Biochemist: The target is a protein from Dyella annotated as "Pathogenicity locus", possibly just one domain of it. Its sequence: MEQFSDWERGCLLDVPGIGLAVVSRLEQIGICTLDQLADAEVDDVLLQISTLLGAACWRTSPQARVAVMLAVALARHSAPLASSR

Our starting antibody Fv, heavy chain (HC) then light chain (LC): VH: EVQLLESGGGVVQPGGSLRLSCAASGFTVIENSMNWVRQAPGRGLEWVSAIQRLIDTTYYADSVKGRFTISRDNSKNTLYLQMNSLRAEDTAVYYCAKKGLLIYLSGLYVAIAYWGQGTLVTVSS VL: DIVMTQSPLSLPVTPGEPASISCRSSQSLVRRSGNSFLDWYLQKPGQSPQLLIYLASNRYSGVPDRFSGSGSGTDFTLKISRVEAEDVGVYYCMQSVGPLPTFGQGTRLEIK

Where is the site?

Structural biologist: It spans the target's helix and loop around D6 to L20, helical D35 to D39, and the stretch from L70 to L81. Numbering runs sequentially along each chain, not by an antibody scheme. Every structure and binding effect here is predicted, and none is measured.

Biochemist: Does LC R32M, in CDR-L1, weaken or strengthen binding?

Structural biologist: It weakens predicted binding. The arginine forms salt bridges with the target's D35 and D39. Methionine keeps the contacts with A38 and A79 and reaches R85, but cannot pair with those acids, which probably explains the loss. We keep arginine.

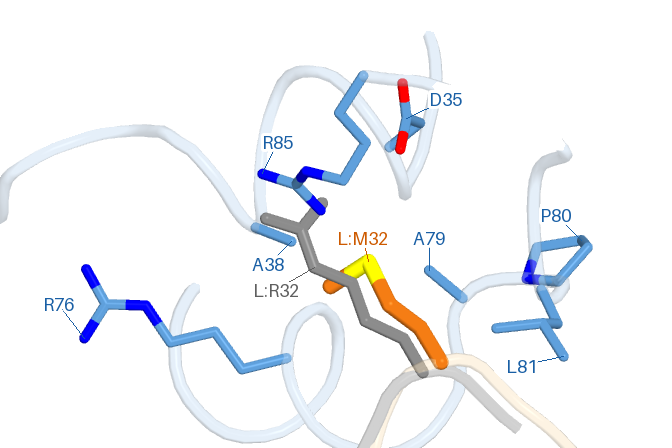
LC R32M near the target's D35, A38 and A79, with the old side chain gray, the new one orange and target residues blue. Dashes in these pictures mark polar contacts in a single prediction; the discussion ignores those that don't recur across predictions.

Biochemist: How would you classify HC Y59E, in CDR-H2: affinity-enhancing, affinity-reducing or neutral?

Structural biologist: Neutral, by prediction. Tyrosine only grazes the target's D6 and W7, and glutamate makes no lasting contact, so little seems to be at stake. Tyrosine stays.

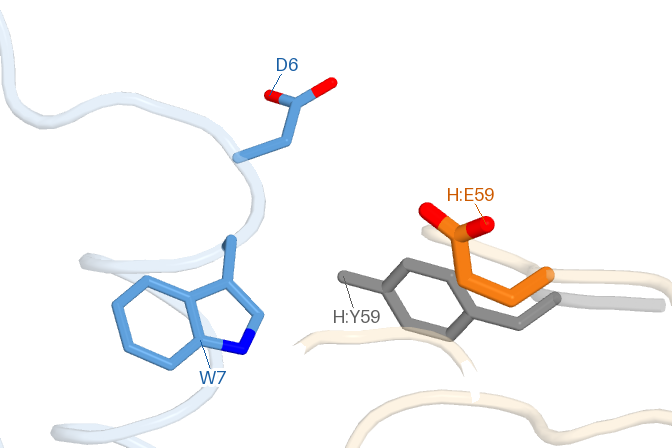
HC Y59E beside the target's D6 and W7.

Biochemist: Could HC Q52N, in the same loop, boost affinity?

Structural biologist: Yes, the prediction says so. The shorter amide still lies against the target's G10 and hydrogen-bonds to D14, though it gives up a bond to the G10 backbone. Next door, the HC R53 backbone gains a hydrogen bond to D14, while HC S33 loses one. The loop may simply seat better. This becomes the working design.

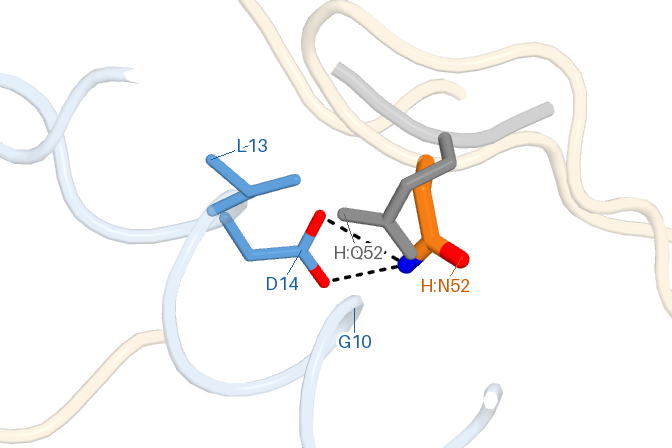
HC Q52N with the target's G10, L13 and D14.

Biochemist: Is HC L101D, in CDR-H3, predicted to be the better binder?

Structural biologist: No, it is predicted worse. Leucine rests against the target's P16, whereas aspartate holds no stable contact. A charged group is probably a poor substitute beside that nonpolar ring, so leucine remains.

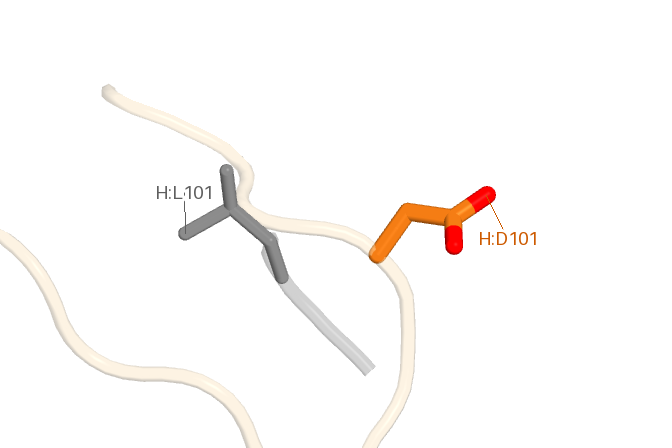
HC L101D, with the old binder laid onto the new pose and no target residue near enough to draw.

Biochemist: What's the binding outcome of HC R53V, in CDR-H2?

Structural biologist: A large predicted reduction, so we discard it. Arginine hydrogen-bonds to the target's backbone at L13, V15 and I18, and lies along L13 to P16. Valine has neither the reach nor the side-chain donors for that, and the variant cannot be placed reliably on the target.

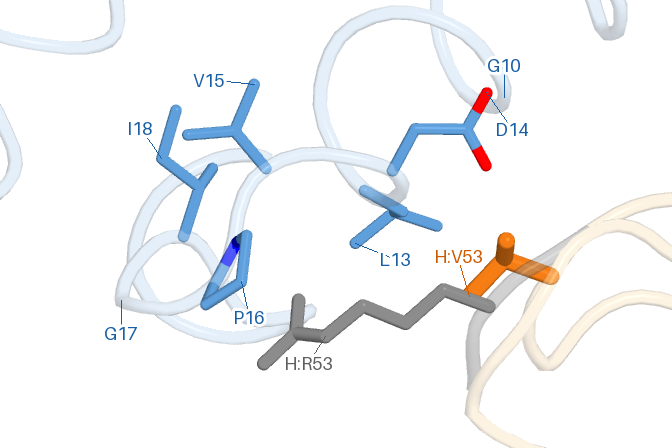
HC R53V with the target's L13 through I18.

Biochemist: I need a binder at least as good as the working design. Does LC G98E, in CDR-L3, clear that bar?

Structural biologist: No, it is predicted to fall far short, and no trustworthy binding mode emerges. Glycine only brushes the target's W7, so lost contacts hardly explain this. Perhaps there is no room for a charged side chain, or the loop needs glycine's flexibility. Glycine stays.

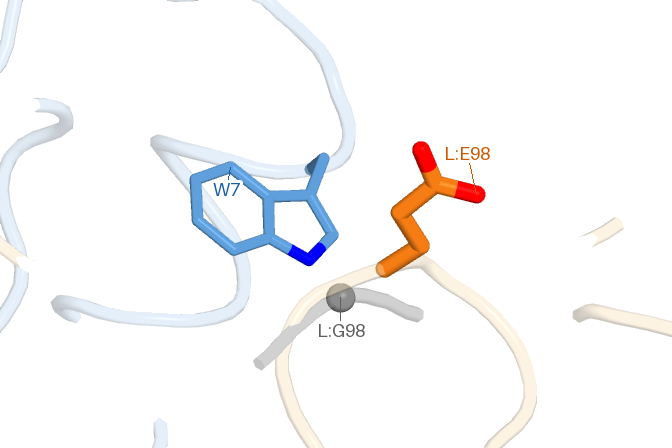
LC G98E near the target's W7.

Biochemist: Does HC R53Y strengthen binding or weaken it?

Structural biologist: It sharply weakens predicted binding, again leaving the complex uncertain. Tyrosine is large, but one hydroxyl on a rigid ring is unlikely to replace arginine's bonds to the target's L13, V15 and I18. Taken with valine, this suggests the position needs several donors on a long, flexible arm. Arginine remains.

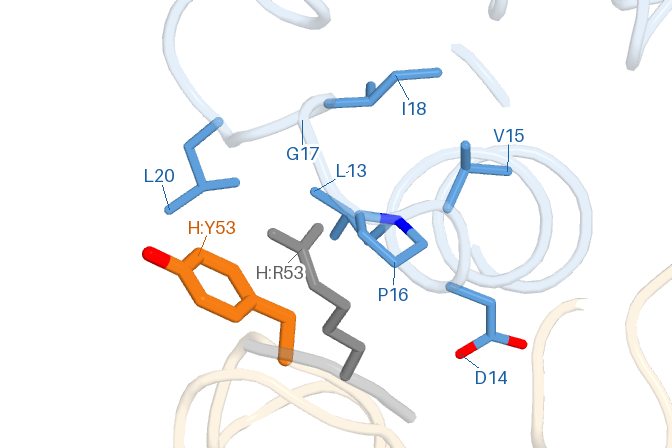
HC R53Y with the target's L13 through I18 and L20.

Biochemist: Which affinity class does HC L101P fall into?

Structural biologist: Affinity-reducing, in the prediction. The contact with the target's P16 goes, and HC R53 stops packing against V15 and P16. Proline is nonpolar, so that property alone seems insufficient; its ring may distort the loop. We leave it out.

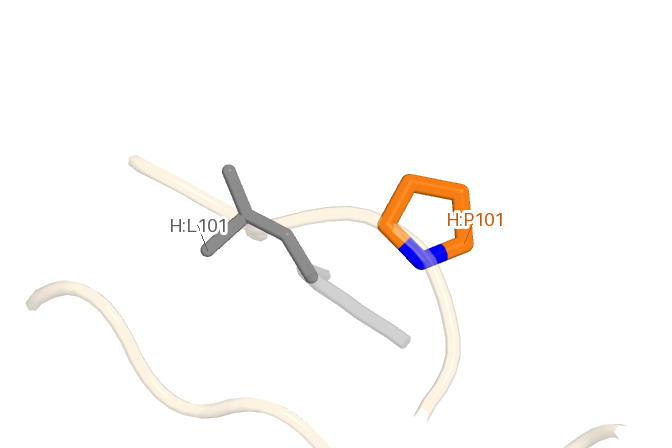
HC L101P, with the old binder overlaid on the new pose and no target residue within drawing range.

Biochemist: Could LC F37L, in CDR-L1, raise affinity?

Structural biologist: Yes, it is expected to. Phenylalanine lies against the target's H77 and S78, while leucine just skims H77. However, LC R31 now meets H77, and LC R32 gains packing and a backbone hydrogen bond with R76. The smaller residue may let the loop settle closer, although HC L108 loses the target's A73 and L74. The working design takes this mutation.

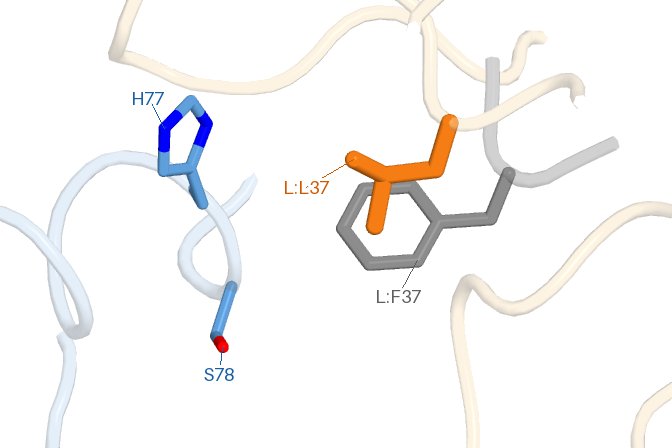
LC F37L beside the target's H77 and S78.

Biochemist: Does HC V110P, in CDR-H3, make the better binder?

Structural biologist: No, it is predicted worse. Valine touches the target's V15, and proline finds no consistent partner. Hydrogen bonds also vanish between the HC L108 backbone and the target's H77, and between LC R32 and the D35 backbone. Proline's constraint may shift the loop, so valine stays for this step.

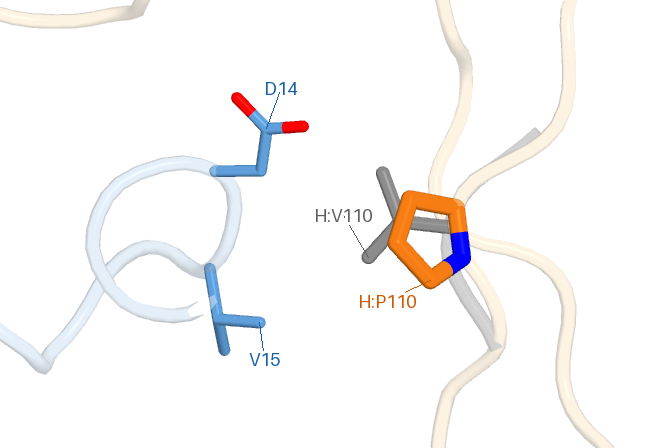
HC V110P with the target's D14 and V15.

Biochemist: What does HC I55L, in CDR-H2, do to binding?

Structural biologist: It brings a predicted reduction. Isoleucine sits against the target's L13, and leucine adds R9 and L20, so the contacts don't explain the result. Touching more residues need not mean fitting better. We keep isoleucine.

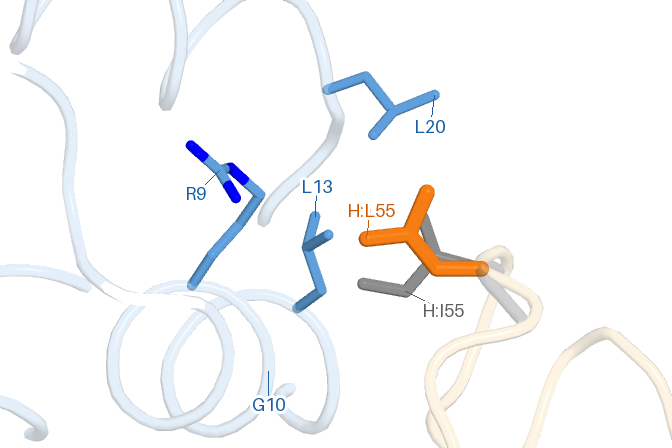
HC I55L among the target's R9, G10, L13 and L20.

Biochemist: Does HC Y109H, in CDR-H3, at least match the working design?

Structural biologist: Yes, and it surpasses it in predicted binding. Tyrosine has no persistent target contact, whereas histidine both packs against and hydrogen-bonds to the target's H77. HC Y104 and L108 lose their bonds to H77, but the compact polar ring may be the better partner. We carry it forward.

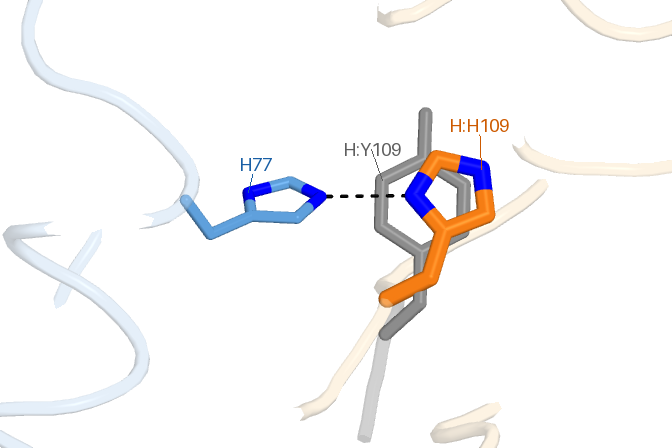
HC Y109H with the target's H77.

Biochemist: Does HC I103L, in the same loop, weaken or strengthen binding?

Structural biologist: Neither; predicted binding is steady. Isoleucine scarcely reaches the target's L70 and leucine makes no regular contact, suggesting a peripheral position. The working design is unchanged.

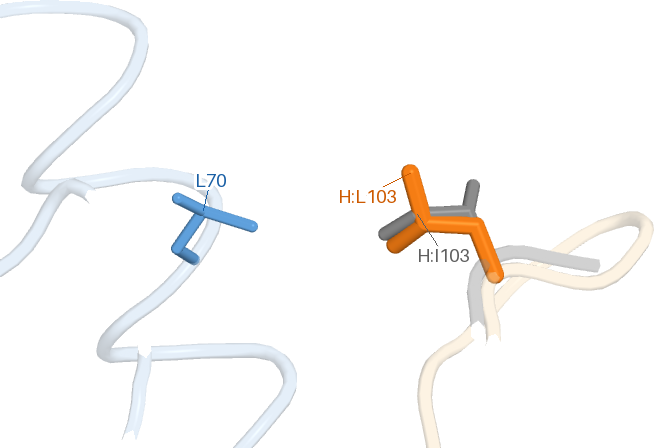
HC I103L near the target's L70.

Biochemist: Is HC L101V affinity-enhancing, affinity-reducing or neutral?

Structural biologist: It is predicted neutral. Leucine now touches the target's V15 and P16, and valine retains P16. Aspartate and proline both lose that contact, so it may be the one that matters. Leucine stays.

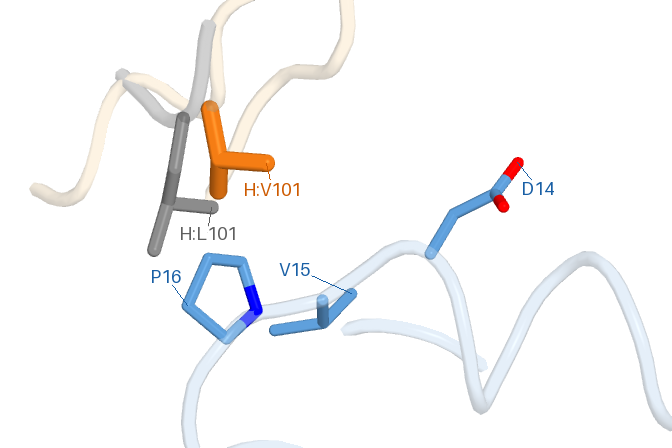
HC L101V beside the target's D14, V15 and P16.

Biochemist: Could HC V110L boost affinity?

Structural biologist: Yes, the modelled affinity rises. By now valine only grazes the target's V15 and H77, whereas leucine packs against D14. Its extra reach plausibly fills space that neither valine nor proline can. It joins the working design.

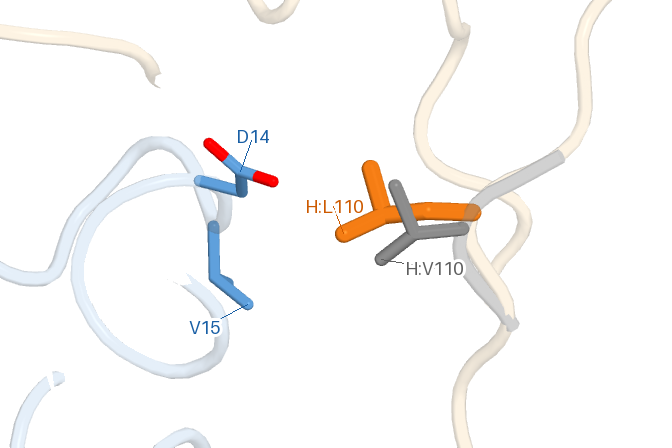
HC V110L with the target's D14 and V15.

Biochemist: Which design comes out best overall?

Structural biologist: The one combining HC Q52N, Y109H and V110L with LC F37L. It is predicted to bind far better than the start, with a confidently modelled interface. Its sequence: VH: EVQLLESGGGVVQPGGSLRLSCAASGFTVIENSMNWVRQAPGRGLEWVSAINRLIDTTYYADSVKGRFTISRDNSKNTLYLQMNSLRAEDTAVYYCAKKGLLIYLSGLHLAIAYWGQGTLVTVSS VL: DIVMTQSPLSLPVTPGEPASISCRSSQSLVRRSGNSLLDWYLQKPGQSPQLLIYLASNRYSGVPDRFSGSGSGTDFTLKISRVEAEDVGVYYCMQSVGPLPTFGQGTRLEIK

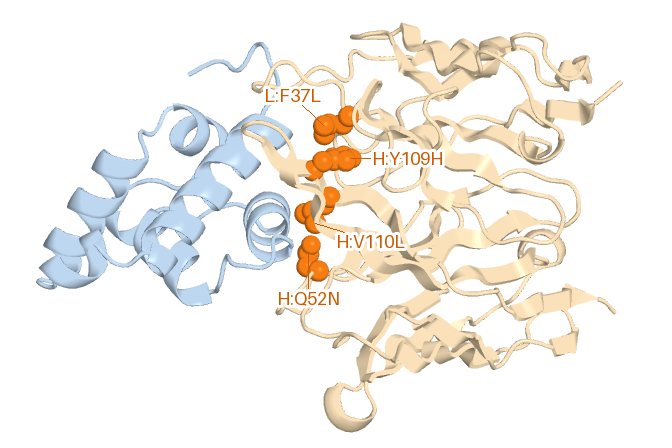
The whole final complex, with the target pale blue, the binder pale orange and side chains that differ from the start as orange spheres.

Biochemist: So what does this target want from a binder?

Structural biologist: The predictions favor two arginines: HC R53 for the target's backbone at L13, V15 and I18, and LC R32 for its acidic D35 and D39. Around the target's D14, they favor a short amide at HC 52 and leucine at HC 110. Its P16 suits leucine or valine at HC 101, and its H77 suits histidine at HC 109, with leucine rather than phenylalanine at LC 37.

They argue against replacing either arginine, and against proline at HC 101 or 110, aspartate at HC 101, leucine in place of HC I55, and glutamate in place of LC G98.